Substitutions in a nanobody directed at the bacterial toxin CcdB

Target, toxin CcdB: MAQFDIYKTDLELAPLLLEVQSNLLSGLDTKVVIPLIENKKSTPEQLARLHPIVNIEGTEYIIRTAELGAVPKSLLTNKVSNIEDQYRQKIIDALDFLILGF

Starting nanobody, numbered sequentially along the chain: QVQLVESGGGSVQAGGSLRLSCAASGTTSNIKAMGWFRQAPGKEREGVAALSIGSGSTYYADSVKGRFTVSLDNAKNTVYLQMNSLKPEDTALYYCAAGVARGSISAWEYWVAYWGQGTQVTVSA

Co-folded model of the target and the binder:
Amino acid sequence: MAQFDIYKTDLELAPLLLEVQSNLLSGLDTKVVIPLIENKKSTPEQLARLHPIVNIEGTEYIIRTAELGAVPKSLLTNKVSNIEDQYRQKIIDALDFLILGF
Amino acid sequence: QVQLVESGGGSVQAGGSLRLSCAASGTTSNIKAMGWFRQAPGKEREGVAALSIGSGSTYYADSVKGRFTVSLDNAKNTVYLQMNSLKPEDTALYYCAAGVARGSISAWEYWVAYWGQGTQVTVSA
């Protein structure tokens, strides 16, 4: 498991989770993750800098940065991709906006 | 595997009180928050109240603030919902729920992994 990994879940409201915890902290028993929700036509407009839209295997998702949480690493078992190559800076910018305001 | 069992539902007249209970059993060490949702006929399910296990932070929907209180008995892994000053619009099927992430309690719904079967609350005018 690595930073920017995408995990599939059985959670009703968070079908995918994005791992954002630094790889240097991989020894911790918990991981900081961000829920992803599908970007459907009916989905309300999002603040794009805070909640960026990403494409994962042909489907658009919204990264719900403000709803991040810490889960036990044992819940992160179904890796489906890693999005670092395409989305690292966009995700880091969202976290900087949430935490630092700039 | 977690099982959630609700009890305490029933019928009451407006202005009355009820206390719901939800006992958690199984692999409860993964539970980081517990709380209550409700669904009235023809309406979407809505969050009512939640409590973060450990920190004790609470969340209440605006419609129930000051009337409902969520609390926890850690020794029994049981969450309670004390419902006072009940109104007919509180009539719904009430579900216990358990979340598996630590984070803002206002966002706990994203992390709900376990649901009870529901207990009916009916408030007559």

All structures and binding changes described here were computed rather than measured.

1. The binder with G103K was predicted to bind far less avidly than the starting design. Gly103, in CDR3, had lightly touched target Leu68 and Gly69, whereas the lysine candidate could not be placed reliably. There may have been no room for a long side chain.

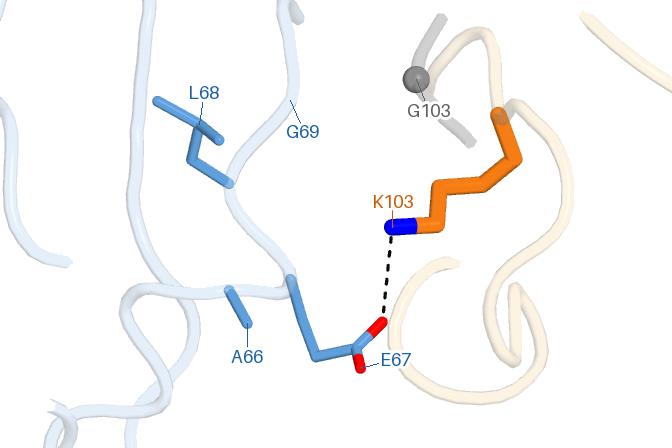
G103K near target Glu67, Leu68 and Gly69, with the old side chain gray, the new one orange and target residues blue. Throughout, dashed lines are the polar contacts of just the one model drawn; the discussion ignores those that don't recur across predictions.

2. For the binder carrying R102F/V112L, modelled association was strongly disfavored relative to the starting design. In CDR3, Arg102 had formed a backbone-to-backbone hydrogen bond with target Ala70, and Val112 had grazed target Leu11 and Glu12. No dependable complex emerged, and neither substitution could be singled out.

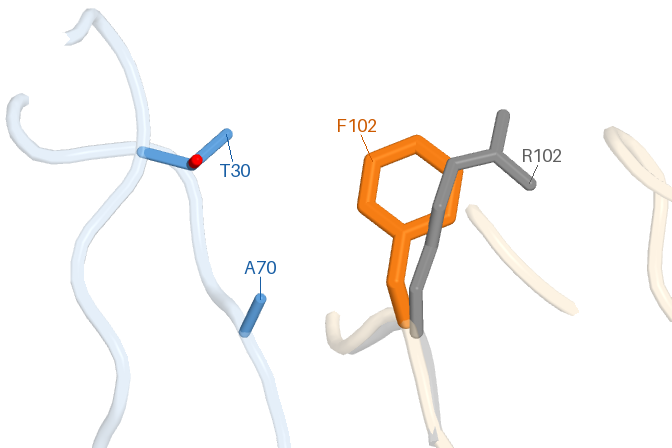
R102F with target Thr30 and Ala70.

3. By the model's reckoning, the A113M candidate was a stronger binder than the starting design. Ala113 in CDR3 had scarcely reached target Leu11, whereas the longer methionine packed against it, plausibly burying more hydrophobic surface. Binder Lys32, Ala101 and Trp111 also gained contacts with target Pro72, Gly69 and Leu68, respectively. A113M was carried forward.

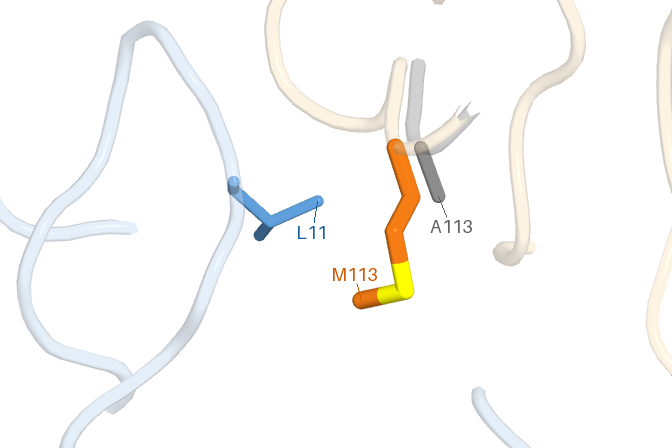
A113M with target Leu11.

4. Once Y110R/W111Y was made, the binder was expected to grip more tightly than the best design so far. Tyr110 in CDR3 had rested against target Leu13, Ile37 and Glu67. Arginine packed against target Pro35, Ile37 and Glu67, adding a salt bridge to Glu67 and a hydrogen bond to the Leu13 backbone, although it lay near the target's like-charged Arg64. Tyr111 covered less of the target than tryptophan, giving up Leu11 and Leu17 among others, but kept a hydrogen bond to the Glu67 backbone and added one to that of Gly69. The polar gains apparently outweighed packing lost here and at binder Lys32, Val100 and Ala101. Both substitutions were kept.

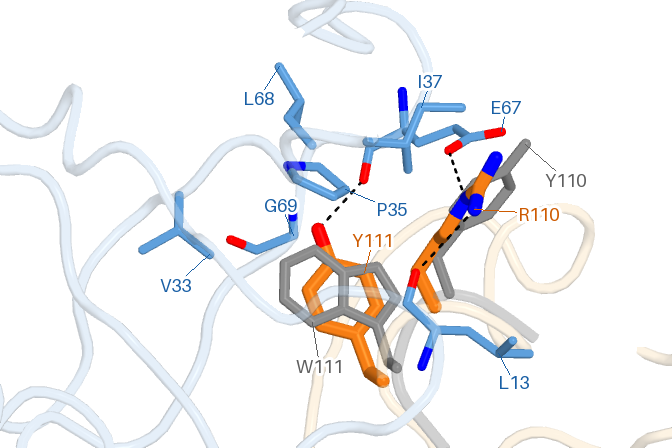
Y110R/W111Y with target Leu13, Pro35, Ile37, Glu67 and Gly69.

5. With N30I/V100F applied, predicted binding fell far below that of the best design so far. Position 30 in CDR1 lost its faint contact with target Pro72. In CDR3, Phe100 pressed against target Val71, Pro72 and Leu75, which valine had only brushed. Binder Glu109 gained contact with target Leu13, while binder Arg110 left target Ile37. These mixed changes did not explain so large a loss.

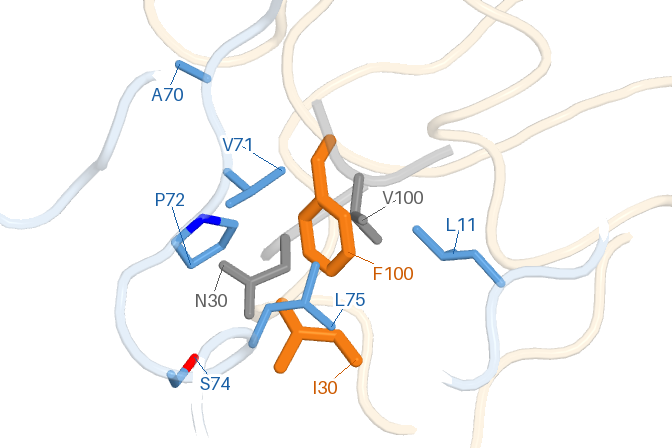
N30I/V100F with target Val71, Pro72 and Leu75.

6. The binder with A101D/R110G was predicted to bind much less avidly than the best design so far, and its placement was uncertain. Glycine removed the side chain that paired with target Glu67, while aspartate put a charge where CDR3 had skimmed the target's nonpolar Ala70 and Val71. Either could have been costly.

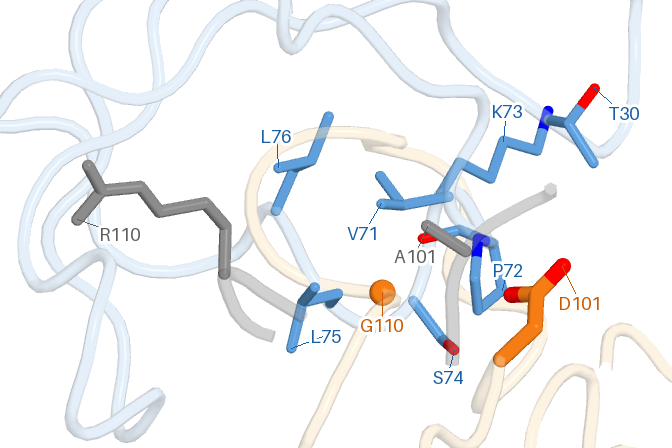
A101D/R110G laid onto the earlier design's pose, with target Val71, Pro72 and Leu75.

7. For the binder carrying R110F/Y111I, computed association was heavily disfavored relative to the best design so far. No reliable binding mode was found. Neither nonpolar side chain could reproduce the polar bonds to target Leu13, Glu67 and Gly69, which may account for the loss.

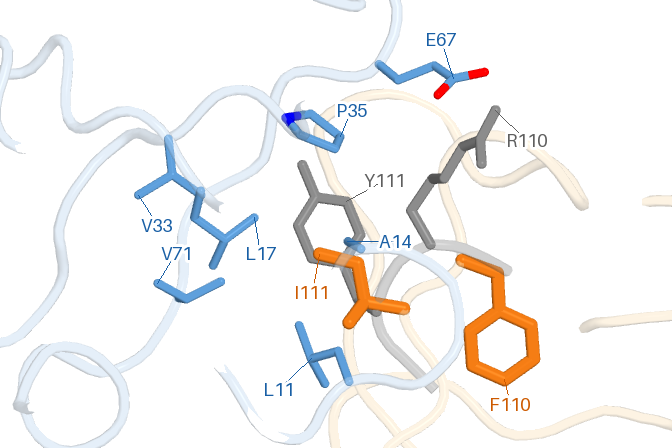
R110F/Y111I laid onto the earlier design's pose, with target Pro35, Glu67 and Val71.

8. The G103A/Y111T candidate was modelled as a far weaker binder than the best design so far, with no well-defined complex. Threonine was probably too short to replace Tyr111 against target Pro35, Gly69 and Val71, and alanine may have crowded target Leu68. Their effects were not separated.

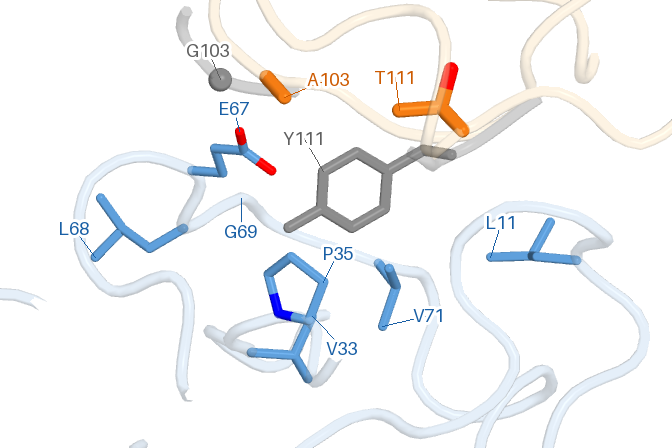
G103A/Y111T with target Pro35, Leu68, Gly69 and Val71.

9. Once A107G/R110D was made, the binder was expected to grip far more loosely than the best design so far. Glycine gave up most of the packing of Ala107, in CDR3, against target Glu67. Asp110 formed a salt bridge with target Arg64 but lost target Glu67, Leu13 and Ile37. Neither that bridge nor new contacts from binder Glu109 and Trp115 appeared to compensate.

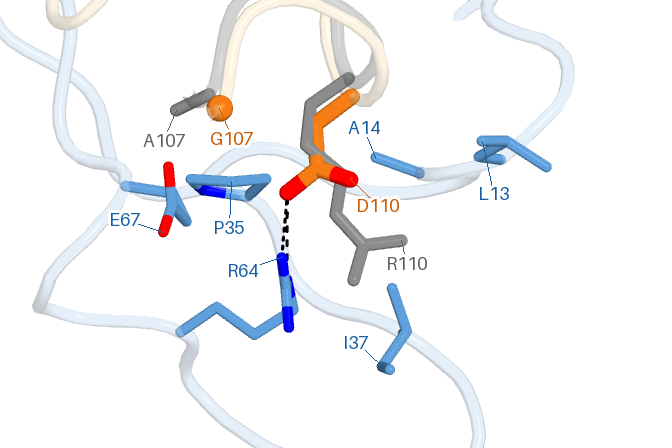
A107G/R110D with target Pro35, Arg64 and Glu67.

10. With R102S/E109F applied, predicted binding was enhanced over the best design so far. Ser102 preserved the main-chain hydrogen bond to target Ala70. Phe109, in CDR3, packed against target Leu13, which glutamate had hardly touched. This hydrophobic pairing was a plausible source of the gain, although neither substitution was tested alone. Both were carried forward.

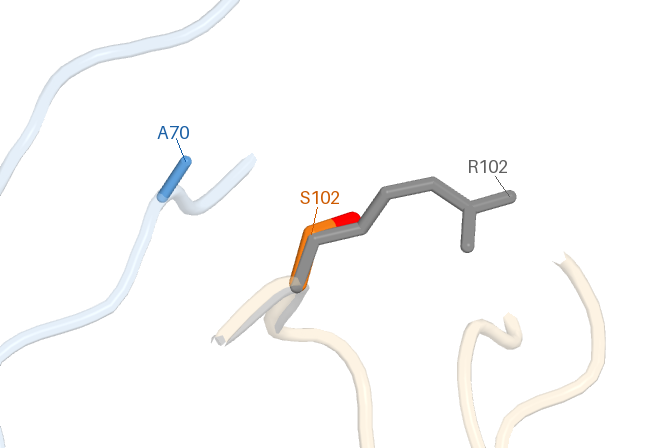
R102S with target Ala70.

11. The binder with F109I/R110F was predicted to bind less avidly than the best design so far. Ile109 still met target Leu13, and Phe110 retained packing against target Pro35, Ile37 and Glu67, but arginine's salt bridge and hydrogen bond disappeared. Framework Arg45 also lost its salt bridge to target Glu12, which binder Trp115 now touched. The missing polar bonds probably mattered.

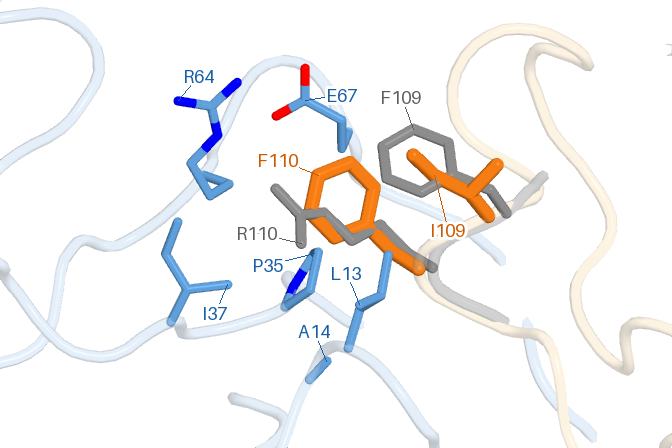
F109I/R110F with target Leu13, Pro35, Ile37 and Glu67.

12. For the binder carrying R110Y, modelled association was disfavored relative to the best design so far. The restored tyrosine lay against target Leu13, Ala14, Pro35, Ile37 and Glu67 without arginine's polar bonds. This reversion isolated a benefit of Arg110 and suggested that those bonds were worth more than broader packing.

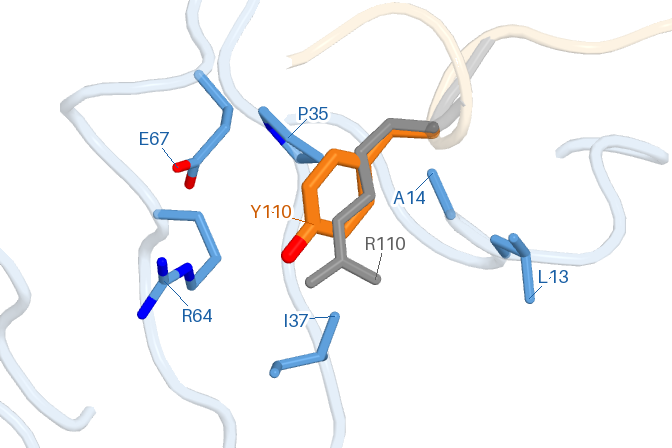
R110Y with target Leu13, Ala14, Pro35, Ile37 and Glu67.

13. By the model's reckoning, the S102L/A107K candidate was a much weaker binder than the best design so far. It could not be positioned with confidence. Lysine might have complemented target Glu67 in charge yet been too bulky for alanine's place, though an effect of Leu102 near target Ala70 was not excluded.

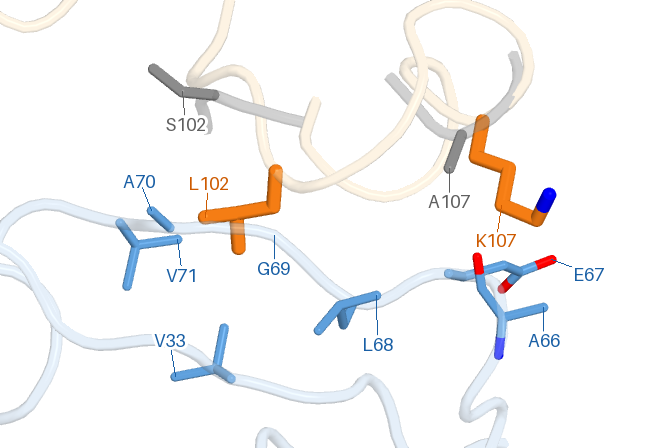
S102L/A107K laid onto the earlier design's pose, with target Glu67 and Ala70.

14. Once S102H was made, the binder was expected to grip about as tightly as the best design so far. Histidine made the same backbone hydrogen bond to target Ala70 as serine and arginine, consistent with a contact that needs no particular side chain. Serine was retained.

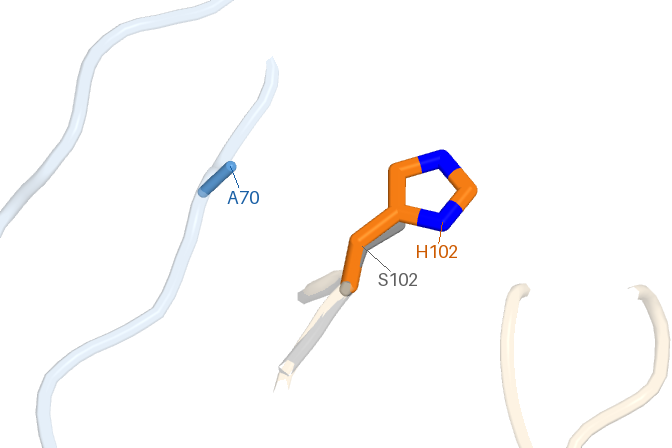
S102H with target Ala70.

15. With R110Q/Y111F applied, computed binding was greatly reduced from that of the best design so far. Gln110 replaced the salt bridge to target Glu67 with a hydrogen bond and lost target Leu13 and Ile37. Phe111 preserved the ring's packing and reached target Leu68 but, lacking a hydroxyl, made no bonds to the target backbone at Glu67 and Gly69. Either set of losses could have contributed.

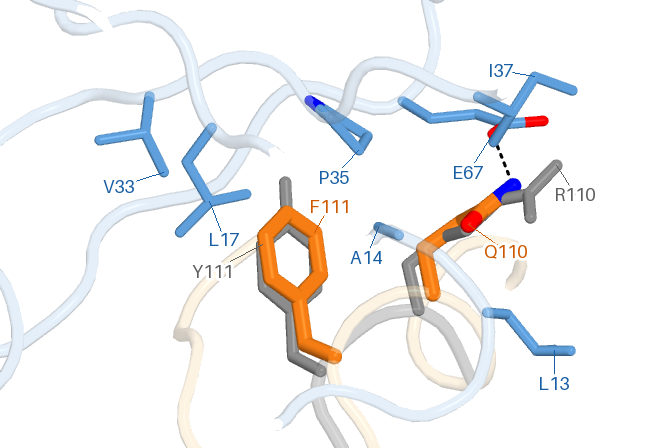
R110Q/Y111F with target Leu13, Val33, Pro35, Ile37 and Glu67.

16. The binder with Y111K was predicted to bind far less avidly than the best design so far, and no credible complex was obtained. Tyr111 had nestled against target Val33, Pro35, Gly69 and Val71, a nonpolar site that probably suited a flexible, charged side chain poorly.

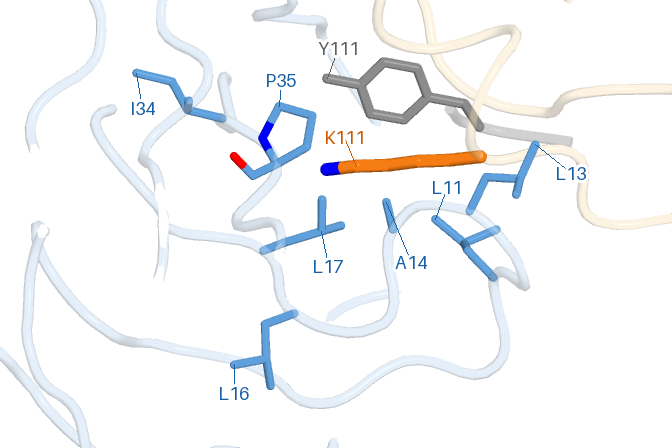
Y111K laid onto the earlier design's pose, with target Leu11, Leu17 and Pro35.

17. For the binder carrying Y111R, modelled association was strongly disfavored relative to the best design so far. Its orientation on the target remained unresolved. Although arginine can donate hydrogen bonds, it presumably shared lysine's difficulty in replacing an aromatic ring in hydrophobic surroundings.

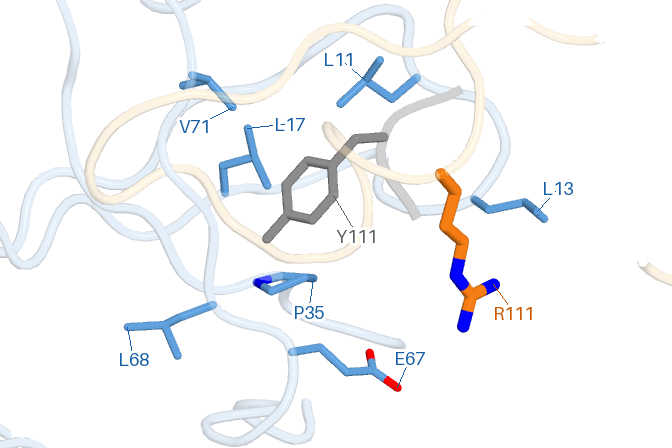
Y111R laid onto the earlier design's pose, with target Leu17, Pro35, Glu67 and Val71.

The best design overall was candidate 10, carrying R102S/E109F/Y110R/W111Y/A113M. Its interface was modelled with confidence, and it was predicted to bind far more strongly than the starting nanobody.

Final sequence: QVQLVESGGGSVQAGGSLRLSCAASGTTSNIKAMGWFRQAPGKEREGVAALSIGSGSTYYADSVKGRFTVSLDNAKNTVYLQMNSLKPEDTALYYCAAGVASGSISAWFRYVMYWGQGTQVTVSA

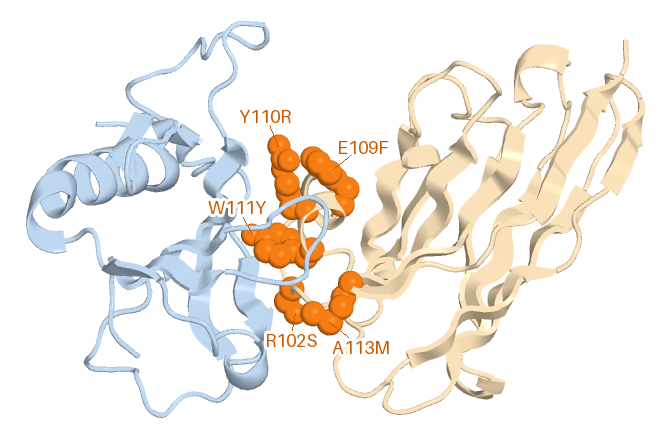
The final complex, with the target pale blue, the binder pale orange and side chains that differ from the start as orange spheres.

The predictions favored a CDR3 that combined hydrophobic packing with specific polar bonds. At its center, Arg110 paired with target Glu67 and bonded to the Leu13 backbone, while Tyr111 set its ring against target Val33, Pro35 and Val71 and bonded to the Glu67 and Gly69 backbone. Sizeable hydrophobic side chains suited the flanks, with Phe109 on target Leu13 and Met113 on target Leu11 and Leu75. Binder position 102 held target Ala70 through its backbone and accepted serine or histidine. Outside CDR3, Asn30 rested on target Pro72 and Arg45 paired with target Glu12.

The predictions disfavored lysine at binder position 103, positive charge at 111 and tyrosine in place of Arg110. Every other replacement of Arg110 or Tyr111 also fared worse, as did changes to Asn30, Val100, Ala101, Ala107 and Val112, although these were tested only in pairs. Keeping Gly103 and Ala107 was therefore the cautious choice, as was declining extra packing that came at the cost of the central polar bonds.